The surface that this nanobody covers on the acyl carrier protein from Actinomycetes is mostly helical. One helix presents isoleucine and valine side chains among acidic residues, and beside it a stretch of loop and short helices offers a leucine, a phenylalanine and several polar groups.

Target sequence: MNTPWDSRFEALVMRHVELGRDGGLRPDDDLLSHGLDSIAIVELVVSLEETYGIEIPDERLSQQSFTTPGVLWSVVSGLLRPETSREGVA

Starting nanobody sequence: QVQLVESGGGVVQPGRSLRLSCAASGFTGRSLYMGWYRQAPGKQRELVASIHEDDGNIYYADSVKGRFTISRDNSKNTMYLQMNSLKPEDTAVYYCAKLSLLGGDSLFLVWGQGTQVTVSS

This is the structural model for those sequences.
């Protein structure tokens, strides 16, 4: 799977959705229709902020930001600090 | 001005109780979620208890089930966490969080500044 995110992002998102298919998370999966409710959104925000050491600003918090993994990852990746950017994980 | 203010933290002996309050002010829109989180030194922030406002569903972390009770007084715009049978491992800074839906699709997540709970013998 060629995705822009690492396995941590995928694991966190997959905890909160049921896609009804095999395979991993795809950039255009519809998250809001597959279980991402308000509790899941808060849990996901907390988990992403803790995992990536980021703070998601109010103007980036909208239901649109959580529609697909591609959109959500663009929000997260745009907030990464230089010392932690680009998943320095090897 | 929008804010959440926690209160009720303190230092208590194991087995005692505390009641935390989270007073919300200045919020507009529809409340979707309120919850209590805690963070001990060197650990990740963890969910303790929460209320999903649309259906009233309540969640408790396994480590606090049967000891903690979350509740809400809508007339005071305040959420509570009754913490009974406190243990040293409950020692943490406790934060409240509130998620609201504003007009359109906008989400508004606010955190309090936290209140310290210390359980020591």
């Amino acid at each position: 799977m060629n995705t822009p995110w690492d396995s941590r992002f995928e694991a966190l998102v997959m905890r909160h959705v049921e896609l009804g298919r095999d395979g991993g998370l795809r950039p255009d999966d519809d998250l809001l229709s597959h279980g991402l409710d308000s509790i899941a959104i808060v849990e996901l925000v907390v988990s992403l902020e803790e995992t990536y050491g980021i703070e998601i600003p109010d103007e980036r918090l909208s239901q649109q930001s959580f529609t697909t993994p591609g959109v959500l990852w663009s929000v997260v990746s745009g907030l990464l600090r230089p010392e932690t950017s680009r998943e320095g994980v090897a | 001005q929008v804010q959440l203010v926690e209160s009720g933290g303190g230092v208590v002996q194991p087995g005692r109780s505390l009641r935390l309050s989270c007073a919300a002010s200045g919020f507009t829109g529809r409340s979707l979620y309120m919850g209590w989180y805690r963070q001990a030194p060197g650990k990740q922030r963890e969910l303790v208890a929460s209320i999903h406002e649309d259906d009233g569903n309540i969640y408790y972390a396994d480590s606090v089930k049967g000891r903690f009770t979350i509740s809400r007084d809508n007339s005071k715009n305040t959420m509570y966490l009754q913490m009974n049978s406190l243990k040293p491992e409950d020692t943490a800074v406790y934060y409240c969080a509130k998620l609201s839906l504003l007009g359109g699709d906008s989400l508004f997540l606010v955190w309090g500044q936290g209140t310290q709970v210390t359980v020591s013998s």

Residues are numbered sequentially along each chain, not by an antibody scheme. Every structure and every effect on binding described here comes from computation rather than experiment. Each trial makes one replacement in the current lead, the best design so far, which at first is the starting nanobody.

Binder Leu107, in CDR3, lies against target Leu61, Ser62, Gln63 and Phe66, and its backbone hydrogen-bonds to that of Leu61. What happens on changing Leu107 to Lys?

Prediction: The variant is expected to be a much weaker binder, and the starting design stays. No reliable bound arrangement emerges. A likely reason is that lysine brings a charge into a partly hydrophobic site.

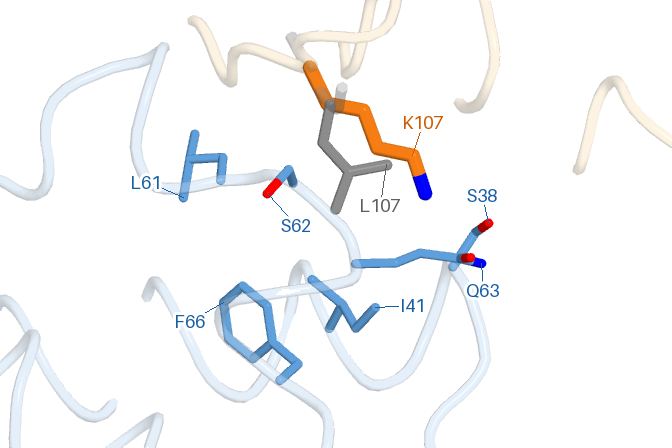
Binder Leu107 to Lys, with the old side chain in gray, the new one in orange and target residues, including Leu61, Ser62, Gln63 and Phe66, in blue. These views use one predicted model apiece and draw its polar contacts as dashes; the text counts only contacts that most of the models share.

With the same contacts at stake, how does binder Leu107 to Arg fare?

Prediction: This replacement is predicted to be very harmful and is dropped. The nanobody again cannot be placed with confidence. Arginine, like lysine, is long and charged, and probably cannot stand in for a compact nonpolar group beside target Leu61 and Phe66.

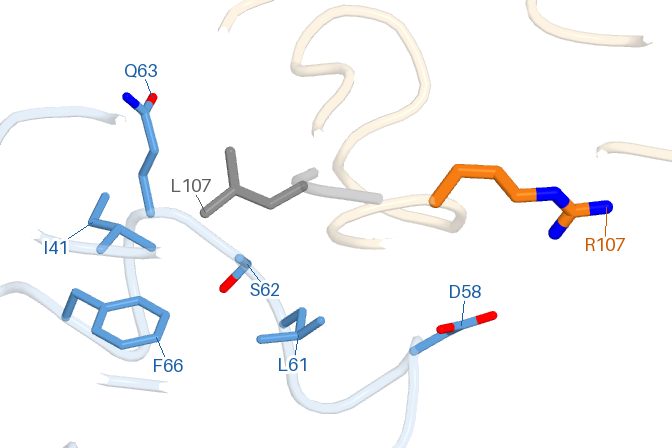
Binder Leu107 to Arg, laid onto the earlier design's pose, near target Leu61, Ser62, Gln63 and Phe66.

The next CDR3 residue, Phe108, rests against target Asp58. What is the effect of Phe108 to Arg?

Prediction: A much stronger binder is expected, and it becomes the current lead. Arg108 only grazes target Asp58 and Leu61, while binder Gln44, in the framework, gains a contact with target Glu50. A positive side chain plausibly suits this acidic neighborhood better than an aromatic ring, although no salt bridge appears and the contacts alone do not explain so large a gain.

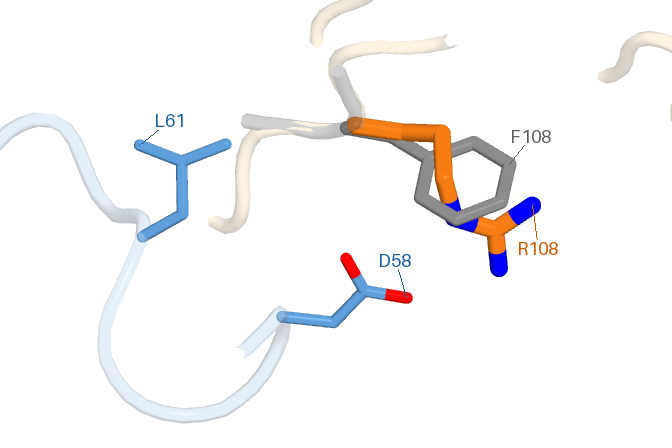
Binder Phe108 to Arg, with target Asp58 and Leu61.

In CDR1, binder Leu32 hydrogen-bonds through its backbone to target Ser38. What follows from Leu32 to Glu?

Prediction: The replacement is predicted to be harmful and is not kept. Glu32 makes only marginal contact with Ser38, and binder Tyr33 loses its own contact with that serine. The new side chain may shift how CDR1 sits, or its negative charge may be unwelcome on an acidic target.

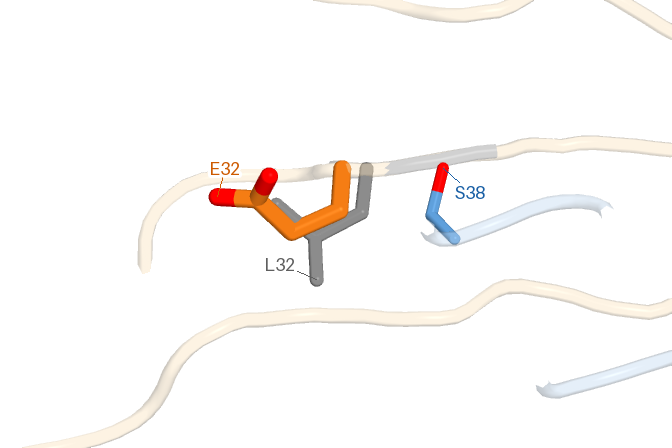
Binder Leu32 to Glu, with target Ser38.

How does binder Leu32 to Val, a smaller, branched side chain at the same position beside target Ser38, compare with the current lead?

Prediction: This variant is expected to be a weaker binder, so leucine remains. Val32 keeps the backbone hydrogen bond and presses against Ser38, but binder His52 loses its hydrogen bond to that residue. Hydrophobicity alone seems insufficient here, and leucine's shape may help arrange the neighboring loops.

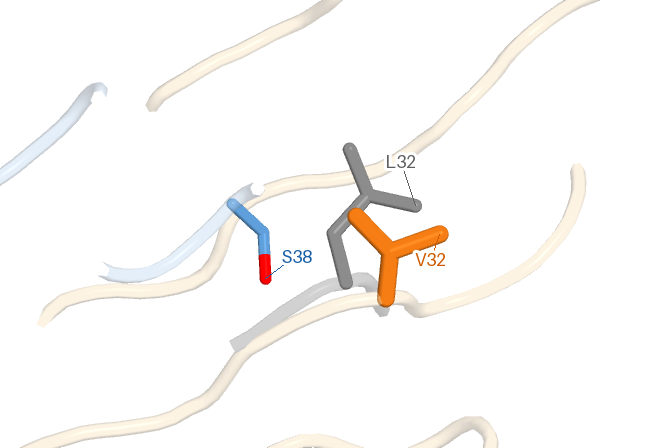
Binder Leu32 to Val, with target Ser38.

Binder Ser106, in CDR3, just brushes target Leu61 and Ser62. What does Ser106 to Arg do?

Prediction: It is predicted to be helpful, and Arg106 joins Arg108 in the current lead. The arginine touches the same two residues just as lightly, so the contacts do not explain the gain. Longer-range attraction to the negatively charged target is one possibility.

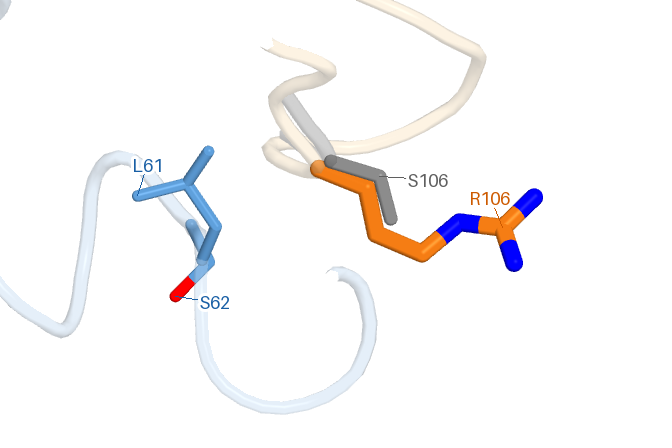
Binder Ser106 to Arg, with target Leu61 and Ser62.

Binder Tyr33, in CDR1, lies against target Ser38, Ile39 and Val42. What comes of Tyr33 to Phe, which removes the ring's hydroxyl?

Prediction: The result is expected to be a stronger binder, and Phe33 is carried forward. The ring stays on Ile39 and Val42 but no longer rests on Ser38. Both remaining partners are nonpolar, so the benefit may come from not having to strip water from a hydroxyl near them.

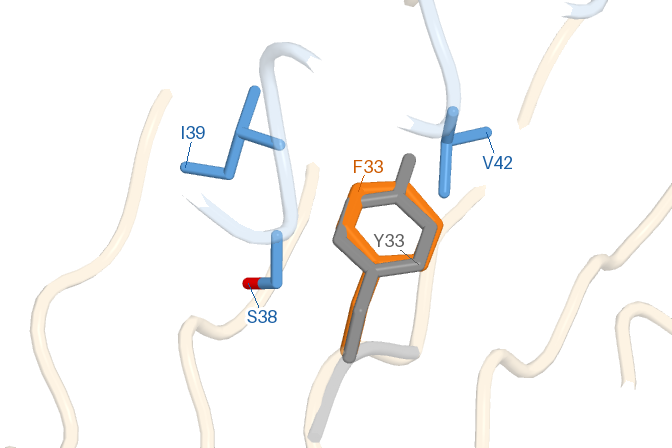
Binder Tyr33 to Phe, with target Ser38, Ile39 and Val42.

In CDR3, binder Leu101 contacts target Gln63. How does the design respond to Leu101 to Asp?

Prediction: The replacement is predicted to be harmless but of no clear benefit, and the current lead keeps leucine. Asp101 scarcely reaches Gln63, while binder Asp105 gains a hydrogen bond to the backbone of target Gln63 and a contact with target Gln64. These changes may offset one another, and this polar part of the target seems not to demand a hydrophobic partner.

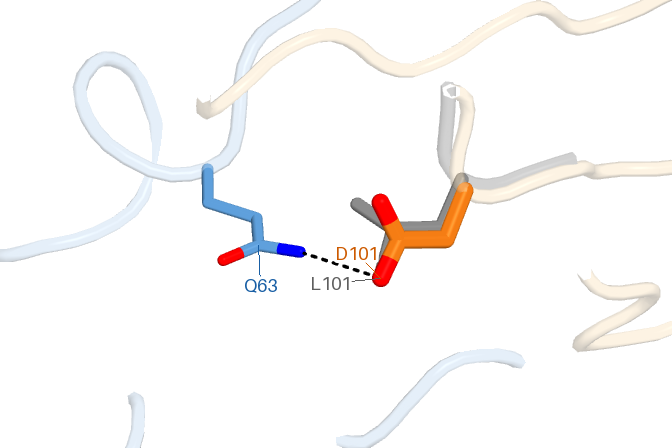
Binder Leu101 to Asp, with target Gln63.

In the current lead, binder Leu107 touches target Ile41 as well as Leu61, Ser62, Gln63 and Phe66, and retains its backbone bond to Leu61. What is the outcome of Leu107 to Asn?

Prediction: A far weaker binder is expected, and the variant is set aside. It has no dependable docked position. Asparagine is uncharged and close to leucine in size, so the three replacements tried here together suggest that the site depends on nonpolar packing.

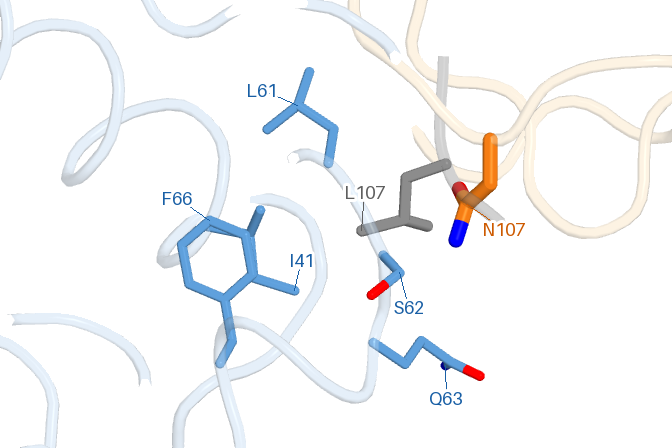
Binder Leu107 to Asn, laid onto the earlier design's pose, with target Ile41, Leu61, Ser62, Gln63 and Phe66.

Binder Ser50, in CDR2, only just reaches target Ile39. What happens with Ser50 to Met?

Prediction: This replacement is predicted to be harmful, and serine stays. Met50 does settle against Ile39, so the contacts leave the loss unexplained. The longer side chain may crowd its neighbors, and added hydrophobic contact need not mean a better fit.

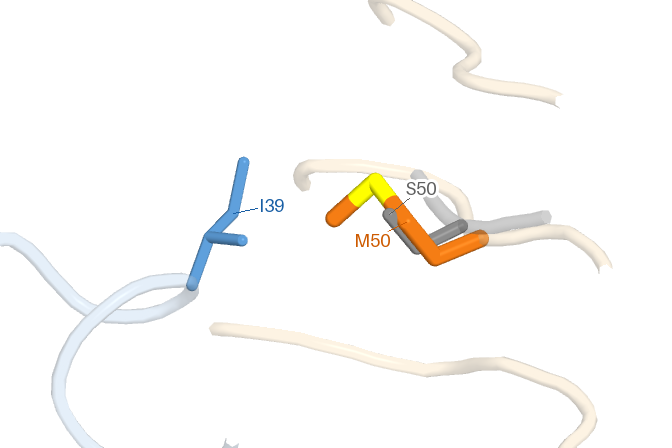
Binder Ser50 to Met, with target Ile39.

Near the start of CDR3, binder Leu99 sits against target Ser38 and Val42. How does Leu99 to Gln fare?

Prediction: The variant is expected to be a much weaker binder and is not adopted. Its placement on the target is too uncertain to read contacts from. A polar amide is probably a poor match for Val42, whose side chain offers no hydrogen bonds in exchange for displaced water.

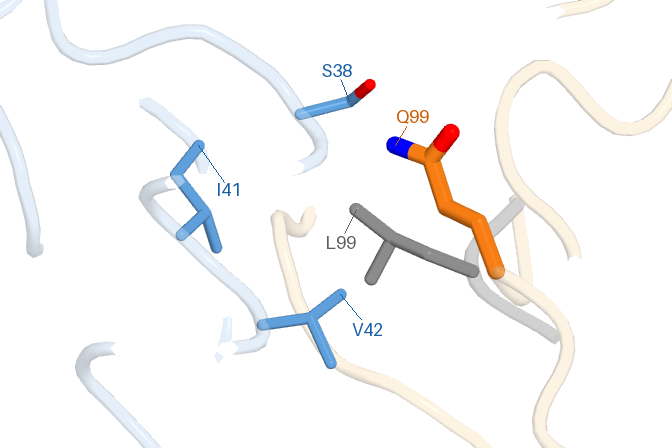
Binder Leu99 to Gln, laid onto the earlier design's pose, with target Ser38, Ile41 and Val42.

Back in CDR1, binder Leu32 still makes its backbone hydrogen bond to target Ser38. What is the effect of Leu32 to Asn?

Prediction: It is predicted to be very harmful, and the current lead is unchanged. The backbone bond survives, so that contact cannot account for the loss. Since glutamate, valine and asparagine all fall short, a reasonable inference is that leucine's size and nonpolar shape support the conformation of CDR1.

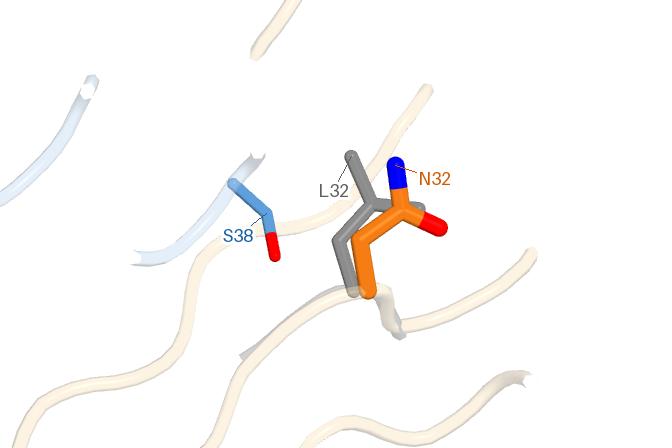
Binder Leu32 to Asn, with target Ser38.

Binder Leu109, in CDR3, covers target Val42 and Val45 on the helix. What results from Leu109 to Asp?

Prediction: A much weaker binder is expected, so Leu109 is retained. No trustworthy complex is obtained. Aspartate likely removes the hydrophobic cover from the two valines while placing a negative charge against an already acidic protein.

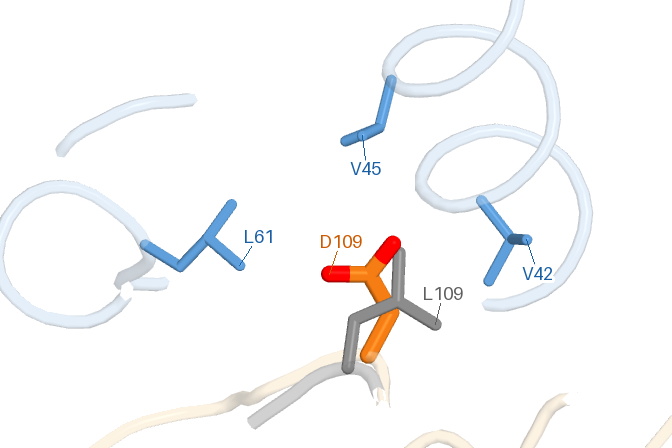
Binder Leu109 to Asp, laid onto the earlier design's pose, with target Val42, Val45 and Leu61.

In CDR2, binder His52 hydrogen-bonds to target Ser38 and leans on target Ile39. What does His52 to Arg do?

Prediction: The replacement is predicted to be helpful and enters the current lead. Arg52 gives up the bond to Ser38, keeps the contact with Ile39, and lies against target Asp37, forming a salt bridge with it. Binder Phe33 also gains a contact with Ser38. The new charge pair, made possible by arginine's reach, is the likeliest source of the gain.

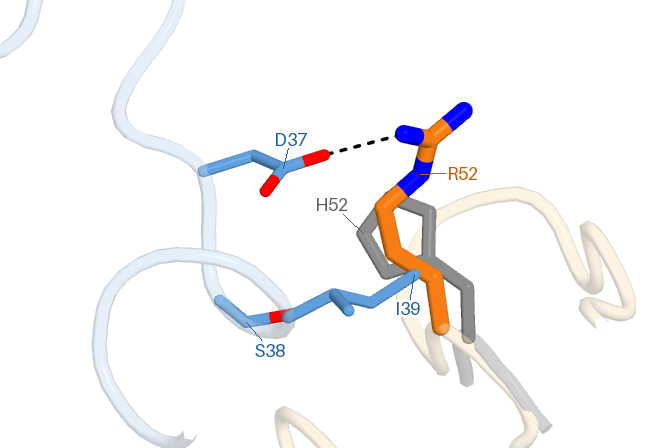
Binder His52 to Arg, with target Asp37, Ser38 and Ile39.

Binder Leu109 continues to rest on target Val42 and Val45. How does Leu109 to His compare?

Prediction: This variant is expected to be a far weaker binder and is not taken forward. The nanobody docks differently, with His109 hydrogen-bonding to target Glu49 and Asp58, and its backbone also bonding to Asp58. As with aspartate, a polar side chain appears unable to replace leucine on the valines, and the new bonds do not seem to compensate.

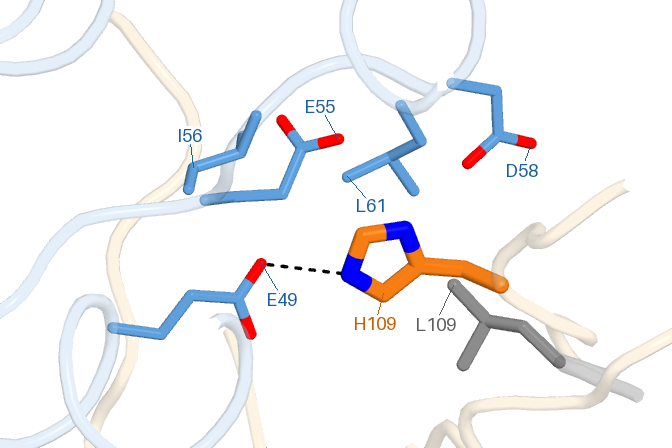
Binder Leu109 to His, with the old binder laid onto the new pose, near target Glu49, Asp58 and Leu61.

Binder Leu99 has target Ser38 and Val42 as its partners. What happens on changing Leu99 to Trp?

Prediction: The replacement is predicted to be very harmful, and leucine stays. No convincing bound position is found. Tryptophan is largely hydrophobic but probably too bulky. Taken with the glutamine trial, this suggests that the site needs both nonpolar character and moderate size.

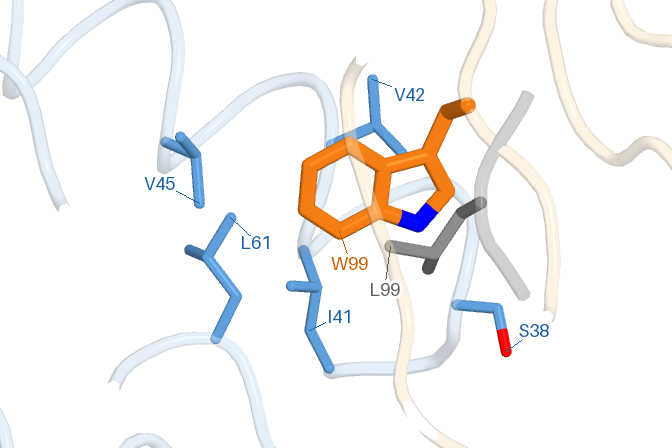
Binder Leu99 to Trp, with target Ser38, Ile41, Val42, Val45 and Leu61.

The best design overall combines Tyr33 to Phe, His52 to Arg, Ser106 to Arg and Phe108 to Arg. It is expected to be a much stronger binder than the starting nanobody, and its interface is modelled with confidence.

Final nanobody sequence: QVQLVESGGGVVQPGRSLRLSCAASGFTGRSLFMGWYRQAPGKQRELVASIREDDGNIYYADSVKGRFTISRDNSKNTMYLQMNSLKPEDTAVYYCAKLSLLGGDRLRLVWGQGTQVTVSS

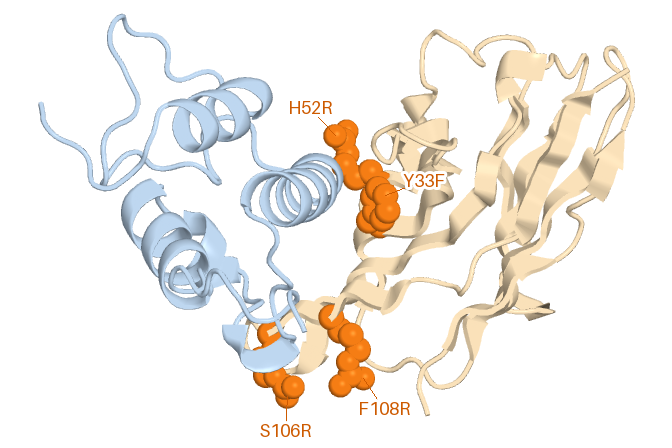
The whole final complex, with the target in pale blue, the binder in pale orange and the side chains that differ from the start as orange spheres.

Against this target, the predictions favor a closely fitted hydrophobic center. Binder Leu99 and Leu109 cover the helix around target Val42 and Val45, binder Leu107 meets target Leu61 and Phe66, and phenylalanine is preferred to tyrosine at binder position 33, over target Ile39 and Val42. Backbone hydrogen bonds join binder Leu32, Asp105 and Leu107 to target Ser38, Gln63 and Leu61, respectively. The binder's framework adds contacts through Tyr37, Gln44, Leu47 and Trp111, although no trial tests them.

Around that center, the predictions favor positive charge: arginine at binder position 52, where it pairs with target Asp37, and at positions 106 and 108, where direct contact is light. Binder position 101 tolerates aspartate as well as leucine. They argue against polar or charged side chains at binder positions 99, 107 and 109, against the added bulk of tryptophan at 99 or methionine at 50, and against giving up Leu32, even though its hydrogen bond to the target uses only its backbone.